# Nanobody substitutions against an HTH arsR-type domain-containing protein

Target, an HTH arsR-type domain-containing protein: MSNAQDVLFKTLADPTRRAIFERLCRSGEQTVGALTAQAGISQPAVSKHLGVLKQAGLVRDRHEGRQTHYSAQPRALAPLLDWTGRMAGFWEKRFDDLENLLKRMDQ

Starting nanobody (each chain numbered sequentially): EVQLVESGGGLVQAGGSLRLSCAASGSTSNIFLIGWYRQAPGKQRVVVASILLNVLTGYSNSVKGRFTISRDNAKNTVYLQMNSLKPEDTAVYYCWLVSFDKKSYWGQGTQVTVSS

Modelled complex:
Amino acid sequence: MSNAQDVLFKTLADPTRRAIFERLCRSGEQTVGALTAQAGISQPAVSKHLGVLKQAGLVRDRHEGRQTHYSAQPRALAPLLDWTGRMAGFWEKRFDDLENLLKRMDQ
Amino acid sequence: EVQLVESGGGLVQAGGSLRLSCAASGSTSNIFLIGWYRQAPGKQRVVVASILLNVLTGYSNSVKGRFTISRDNAKNTVYLQMNSLKPEDTAVYYCWLVSFDKKSYWGQGTQVTVSS
């Protein structure tokens, strides 16, 4: 298990943090306020989860005035995909083309 | 512990449709990958479709545009809608889940046979 795989597993094991990441994948770029409106936790708690996601490379931020916007970086999941292939025992080099996955997310 | 039971396979003529189901028992909240694999006679088991983190779907090139993977979290069930079936789709289809505790679970498989 590589260090990158361990970081991704730990980061995404938290259900609240995982739900935030899922929302960014589905809805595109969001402000902290928009994410908080549907999170069921405080804005400081949402900001803390976003910081952990950013440290893991799963999101990136963009500052606009006093607001911070976050967007998902699904390509950072590549080490998890590699791990699952090895664990299956009949490794394919990829799930389907990662670029095709990203295209479907942009719709 | 998760147990998987596939259903919905059978014999169908080319061009037809089938919907496979994979019912999971136990908690699936800890699952990050859900997939359908198939194994044709004399060949290795290969990926057909997958869902990562409930949001990222992927398909093998041979099934794109014809098959759709989906999940009903309330029923703990994963589906594979198979349209425009071809004889080359003949295989045993397996459901596969991978958890965040690094365990994977396979179903027993369901046979799909597509006649010309």
């Amino acid at each position: 298990m590589s260090n990158a795989q361990d970081v991704l597993f730990k980061t995404l094991a938290d259900p609240t943090r995982r739900a935030i990441f899922e929302r960014l994948c589905r809805s595109g770029e969001q402000t902290v306020g928009a994410l908080t409106a549907q999170a069921g936790i405080s804005q400081p708690a949402v900001s803390k989860h976003l910081g952990v996601l950013k440290q893991a490379g799963l999101v990136r931020d963009r500052h606009e005035g006093r607001q911070t916007h976050y967007s998902a970086q699904p390509r950072a999941l590549a080490p998890l995909l590699d791990w699952t292939g090895r664990m299956a025992g009949f490794w394919e080099k990829r799930f389907d083309d990662l670029e095709n996955l990203l295209k479907r997310m942009d719709q | 512990e998760v147990q998987l039971v596939e259903s919905g396979g059978g014999l169908v003529q080319a061009g037809g449709s089938l919907r496979l189901s994979c019912a999971a028992s136990g908690s699936t909240s800890n699952i990050f990958l859900i997939g359908w694999y198939r194994q044709a006679p004399g060949k290795q088991r290969v990926v057909v479709a997958s869902i990562l983190l409930n949001v990222l779907t992927g398909y093998s090139n041979s099934v794109k545009g014809r098959f759709t993977i989906s999940r009903d979290n309330a029923k703990n069930t994963v589906y594979l809608q198979m349209n425009s079936l071809k004889p080359e789709d003949t295989a045993v289809y397996y459901c596969w889940l991978v958890s965040f505790d690094k365990k994977s679970y396979w179903g027993q498989g369901t046979q799909v046979t597509v006649s010309s």

Every effect reported here rests on a model's assessment of a predicted interface, so structures and outcomes alike were computed rather than measured.

## CDR2 and CDR3 contacts

When the binder took on N54L+F100T, its predicted engagement with the target was greatly impaired. In the starting design, the first baseline, Asn54 of CDR2 only grazed target Glu22, while Phe100 of CDR3 lay against target Phe9, Leu12, Ala13 and Arg18. The candidate had no reliable pose. Small, polar threonine may have left that largely hydrophobic patch uncovered, although N54L could also have contributed.

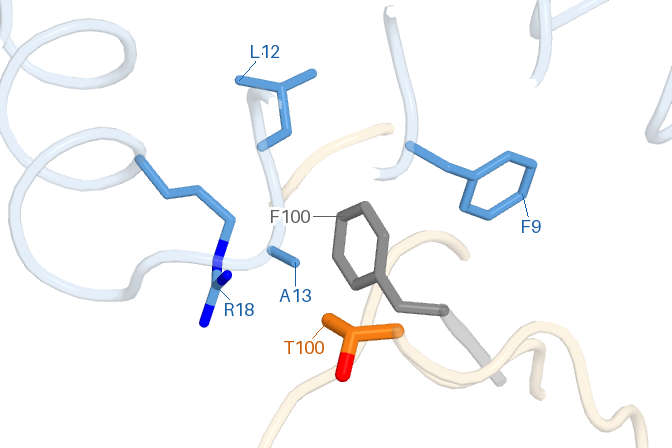
F100T beside target Phe9, Leu12, Ala13 and Arg18, with the old side chain gray, the new one orange and target residues blue. Only one of the repeated predictions is pictured each time, with dashes for its possible hydrogen bonds; the text counts only contacts that most of the models share.

With L52N+L53I, the binder appeared to bind far less tightly in the model. In CDR2, Leu52 had rested on target Leu77 and Leu81, and Leu53 on target Leu12, Arg18, Phe21 and Leu77. The candidate could not be placed with confidence. An amide is plausibly a poor partner for leucines, and isoleucine's branching may have altered the neighboring fit.

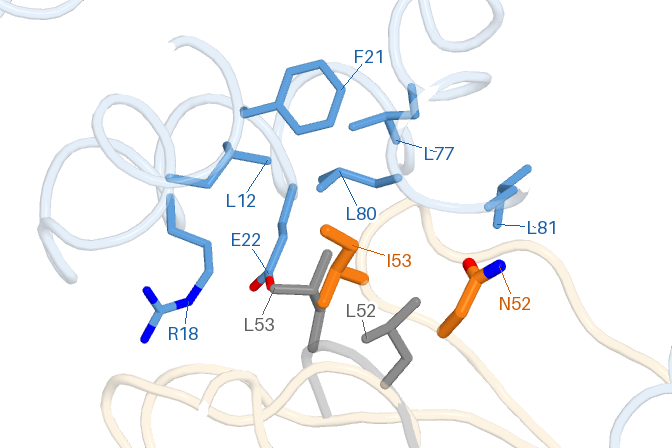
L52N+L53I with target Leu12, Arg18, Phe21, Glu22, Leu77, Leu80 and Leu81.

When W96L+K102N was introduced into CDR3, predicted binding declined sharply. Trp96 had covered target Ala88, and Lys102 had lain along target Met1, Phe9 and Trp83 while forming a salt bridge with target Asp6. No dependable pose emerged. Both replacements were smaller and one removed a charge, so lost surface or lost attraction could have been responsible.

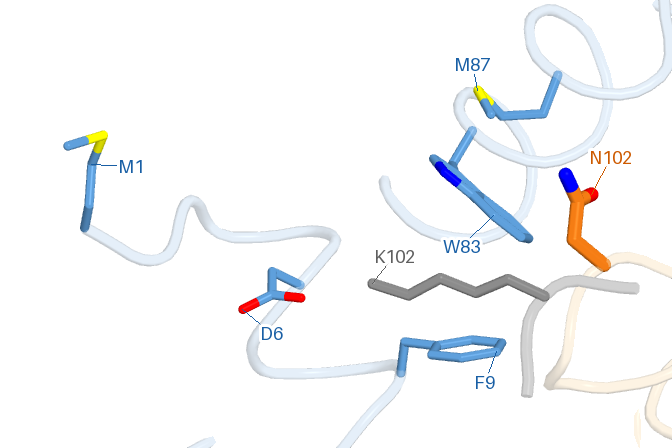
K102N with target Met1, Asp6, Phe9, Trp83 and Met87.

Computed binding with S99I+F100I worsened greatly, again without a credible pose. Binder Ser99 had only brushed target Phe9, whereas Phe100 had been well engaged. Isoleucine preserved hydrophobicity at position 100, which hinted that the ring's size or flatness mattered too, though added bulk at 99 was another possible cause.

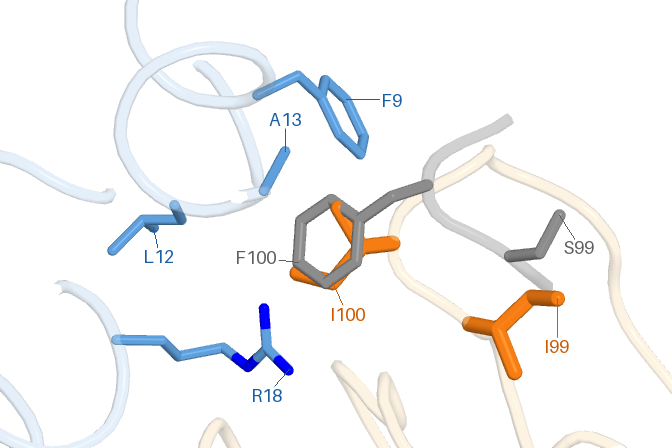
S99I+F100I with target Phe9, Leu12, Ala13 and Arg18.

## Peripheral positions and the CDR3 loop

When the binder took on L33I+Y59K, its expected engagement was roughly preserved. Ile33 in CDR1 met target Thr84, as leucine had. In CDR2, Tyr59 had no consistent partner, and lysine only skimmed target Asn100. The pose shifted, separating binder Phe32 from target Trp83 and binder Lys102 from target Phe9. The pair seemed tolerated but was not carried forward.

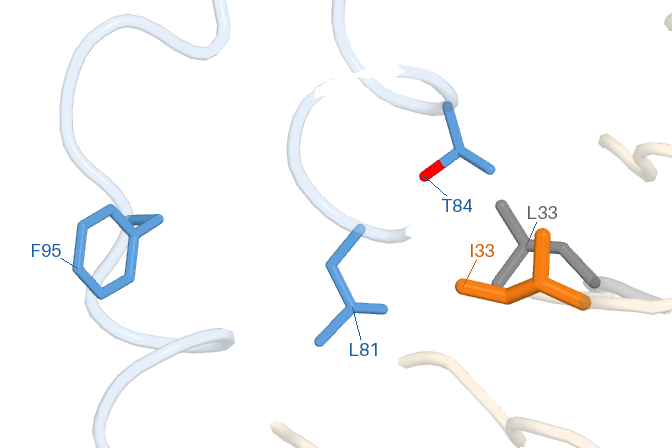
L33I with target Leu81, Thr84 and Phe95.

With T57V+F100Q, the modelled binder appeared to hold the target much more weakly, and its position was uncertain. Thr57 in CDR2 had made no stable contact, so suspicion fell mainly on Phe100. A flexible, polar glutamine would be expected to cover target Phe9 and Leu12 poorly.

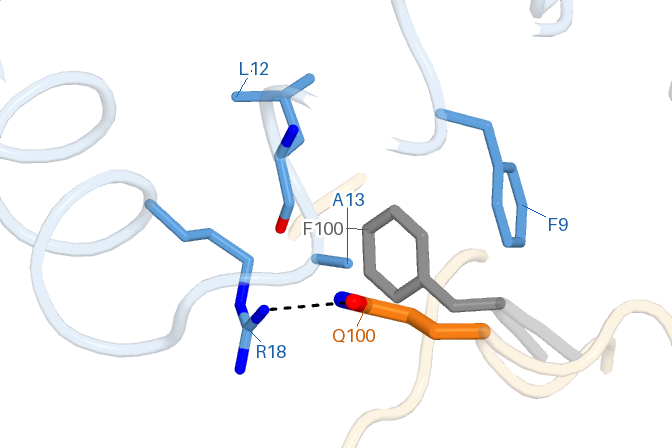
F100Q with target Phe9, Leu12, Ala13 and Arg18.

When S29Q+F100H was introduced into the baseline, predicted binding fell steeply and no trustworthy pose remained. Ser29 in CDR1 had been linked to target Arg18 by a backbone hydrogen bond. Histidine kept a ring at binder position 100, but a smaller and more polar one. Both substitutions lay near target Arg18, and either could have disturbed that site.

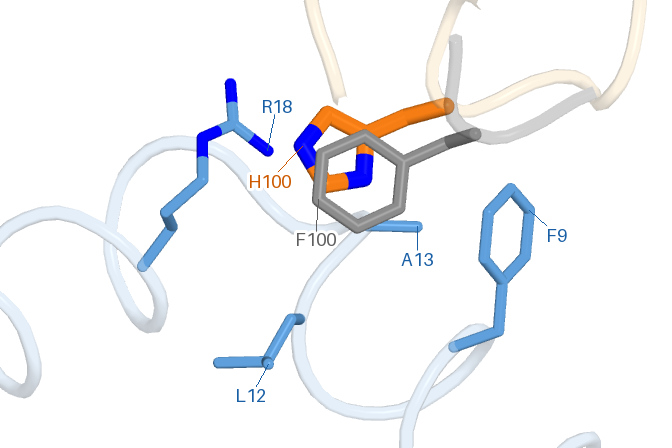
F100H with target Phe9, Leu12, Ala13 and Arg18.

Computed binding with Y59K+K102E worsened, and the pose was unresolved. Y59K, at a position without a steady contact, had already appeared in a neutral candidate, making K102E the likelier cause. Glutamate would have put a negative charge where binder Lys102 had paired with target Asp6.

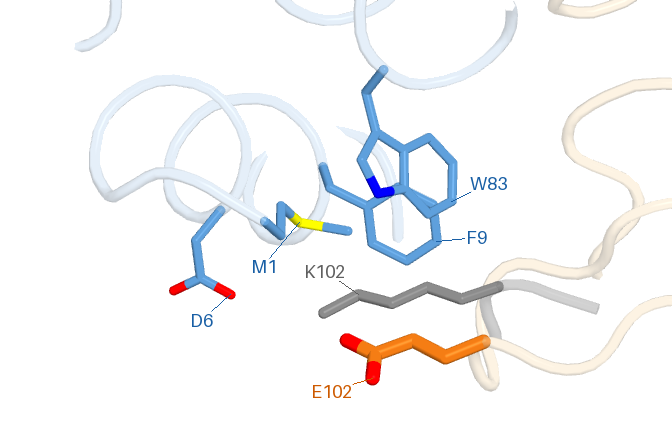
K102E with target Met1, Asp6, Phe9 and Trp83.

When the binder took on V55K+F100L, its predicted engagement was severely impaired, with no convincing pose. Val55 in CDR2 had nestled against target Glu22, Cys25 and Arg26, where a long, positive lysine might have been crowded or repelled by the arginine. Leucine also offered less surface than binder Phe100. The starting design remained the baseline.

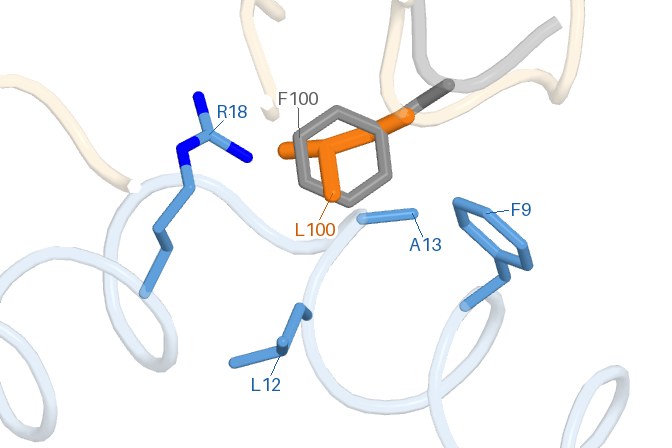
F100L with target Phe9, Leu12, Ala13 and Arg18.

## Around target Trp83 and Thr84

With L33I+G58A, the binder appeared to bind far more tightly in the prediction, and this candidate became the baseline. Gly58 in CDR2 had no regular partner, but alanine reached target Phe90, Trp91 and Arg94. In the shifted pose, binder residue 33 moved from target Thr84 to Met87. Binder Tyr37 and Ser50 also met that methionine, and Ser50 hydrogen-bonded to target Trp91.

Meanwhile, binder Phe32 left target Phe9 and Trp83, and binder Trp96 left target Ala88. Because L33I had been in a neutral pair, G58A was the likelier contributor, perhaps by adding a methyl group and stiffening the backbone, but it was never tested alone.

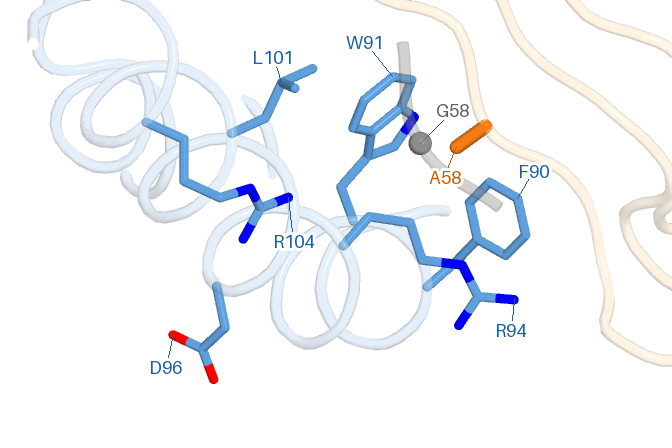
G58A with target Phe90, Trp91, Arg94, Asp96, Leu101 and Arg104.

When F32L+S99D was introduced into this baseline, predicted binding declined sharply. In CDR1, Phe32 had touched target Leu80 and Thr84, whereas leucine touched target Phe9, Trp83 and Thr84. Asp99, like serine, only grazed target Phe9. The pose moved, and binder Ile33, Tyr37 and Ser50 all lost target Met87, which may have mattered more than the local changes. Neither substitution was kept.

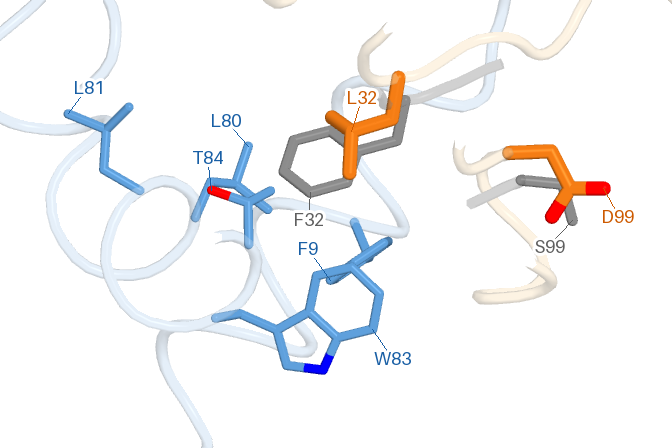
F32L+S99D with target Phe9, Leu80, Leu81, Trp83 and Thr84.

Computed binding with F32L+L53V improved, giving a new baseline. Binder Leu32 retained the phenylalanine's contacts with target Leu80 and Thr84 and added target Phe9 and Trp83. Binder Val53 kept target Leu77 but gave up Arg18 and Phe21. As the pose shifted, binder Ile33 traded target Met87 for Thr84, binder Tyr37 traded it for Ala88 and Phe90, and binder Val47 left target Phe90.

Two smaller hydrophobic side chains may have let the loops settle together. The contrast with the preceding candidate suggested that F32L depended on its context, and that losing those Met87 contacts was not always costly.

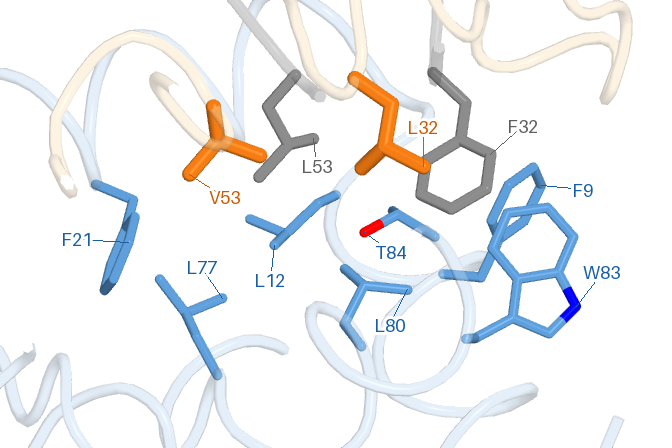
F32L+L53V with target Phe9, Leu12, Phe21, Leu77, Leu80, Trp83 and Thr84.

## The Glu22 edge and the aromatic contacts

When the binder took on V53L+K102G, its expected engagement was greatly impaired. The restored Leu53 regained target Arg18 and Phe21 alongside Leu77. Lys102 had packed against target Phe9 and Trp83, but glycine scarcely reached them or target Met87. Binder Asn54 lost its hydrogen bond and packing with target Glu22, and binder Leu56 left target Leu77.

New contacts from binder Val55 to target Arg26 and from binder Thr57 to target Arg104 did not compensate. Leu53 had served in earlier baselines, so removal of the lysine was a plausible cause, though not an isolated one.

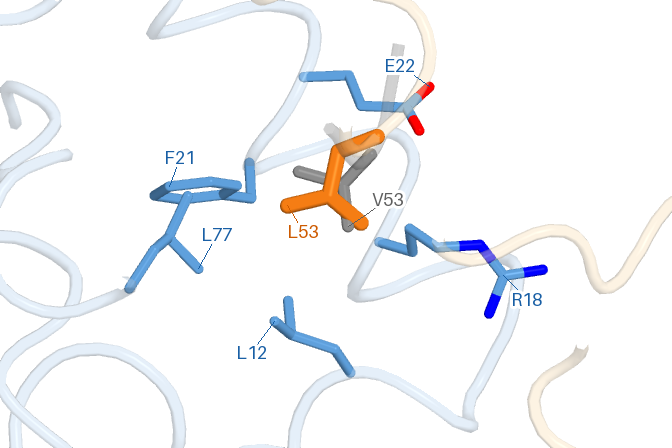
V53L with target Leu12, Arg18, Phe21, Glu22 and Leu77.

With V98F+S99D, the modelled binder appeared to bind more tightly, and both CDR3 substitutions entered the baseline. The pose shifted, yet Phe98 met the same target residues as valine, Trp83 and Met87. A broad ring may have covered these large hydrophobic side chains more fully. Neither serine nor aspartate at binder position 99 made a lasting contact, so the contacts did not explain any contribution from S99D.

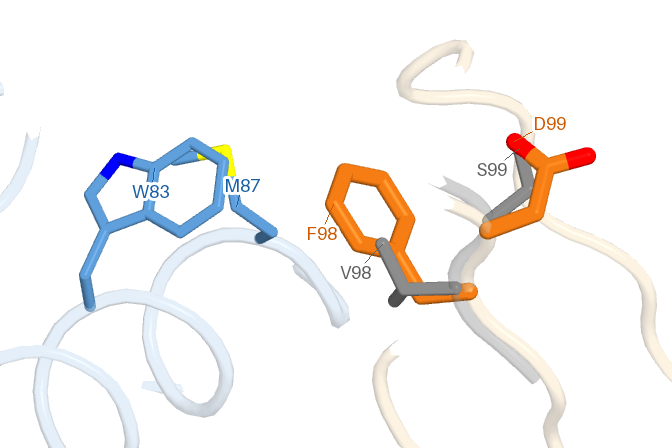
V98F+S99D with target Trp83 and Met87.

When N54L+V55S was introduced into CDR2, predicted binding dropped heavily. Leu54 exchanged asparagine's hydrogen bond to target Glu22 for packing against target Phe21, Glu22, Cys25 and Leu77. Ser55 lost valine's hold on target Glu22 and Cys25. In the altered pose, binder Leu52 left target Leu77 and Leu81, and binder Leu32 left target Leu80.

Binder Tyr37 gained a hydrogen bond to the backbone of target Ala88, and binder Val47 and Ser50 reached target Phe90. These gains apparently could not replace the original polar and hydrophobic pairing.

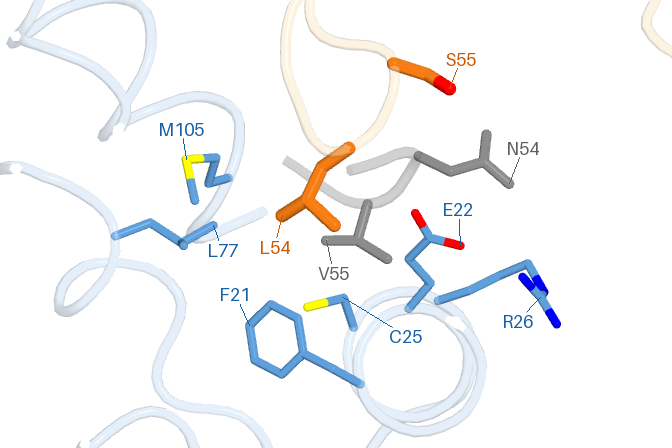
N54L+V55S with target Phe21, Glu22, Cys25, Arg26, Leu77 and Met105.

Computed binding with L32A+F100L worsened greatly. Binder Leu32 had spanned target Phe9, Leu80 and Thr84, while alanine only brushed Phe9. Binder Leu100 kept target Phe9, Leu12 and Arg18 but lost Ala13. The pose moved, and binder Trp96 left target Ala88. Binder Val53 gained target Leu12, binder Phe98 gained target Phe9, and binder Lys102 regained its salt bridge to target Asp6. Even so, shrinking both side chains probably left too much hydrophobic surface uncovered.

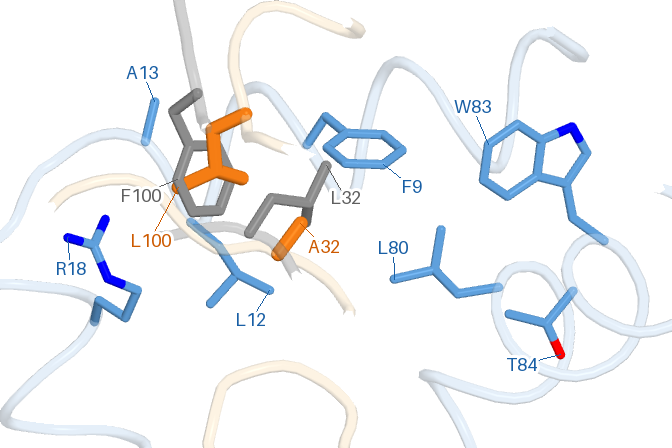
L32A+F100L with target Phe9, Leu12, Ala13, Arg18, Leu80, Trp83 and Thr84.

## The assembled interface

The best design overall carried F32L+L33I+L53V+G58A+V98F+S99D. It had a confidently modelled interface and was predicted to bind far better than the start.

Final sequence: EVQLVESGGGLVQAGGSLRLSCAASGSTSNILIIGWYRQAPGKQRVVVASILVNVLTAYSNSVKGRFTISRDNAKNTVYLQMNSLKPEDTAVYYCWLFDFDKKSYWGQGTQVTVSS

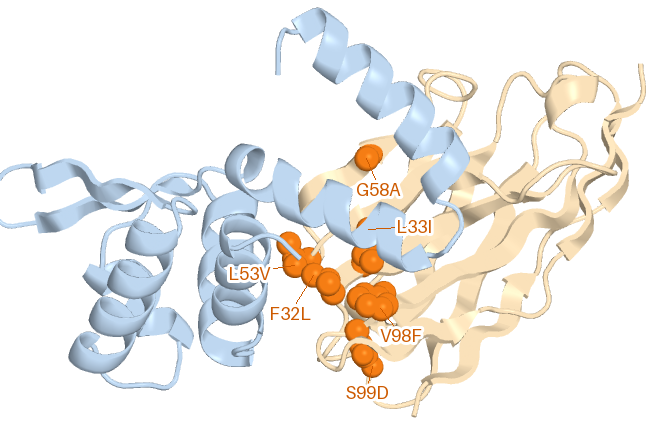
The whole final complex, with the target pale blue, the binder pale orange and side chains that differ from the start as orange spheres.

## What the target wants from a binder

The predictions favored hydrophobic coverage of the target's helices, although substitutions always came in pairs and individual preferences remained inferences. The most consistent preference was for binder Phe100 against target Phe9, Leu12, Ala13 and Arg18. Every candidate that replaced it fared far worse, whether the replacement was polar, aliphatic or histidine.

Along the target helix from Leu77 to Ala88, the favored binder residues were aliphatic at Leu32, Ile33, Leu52, Val53 and Leu56, and aromatic at Trp96 and Phe98. Framework Tyr37 and Trp106 added coverage of target Ala88. Binder Ala58 arrived with the largest predicted gain, but its direct contacts were absent from the final interface.

At the edges, the predictions favored binder Asn54 hydrogen-bonding to target Glu22, compact Val55 beside target Cys25, and binder Ser29 with its backbone hydrogen bond to target Arg18. They also favored the long side chain of binder Lys102 against target Phe9 and Trp83, even without the salt bridge.

The substitutions to avoid, on these predictions, were those that removed the binder's ring at 100, shortened or reversed the charge of Lys102, put polar residues at 52 or 55, placed leucine at 54, or shrank position 32 to alanine. New contacts alone were a poor guide, since several candidates gained them while their predicted binding fell.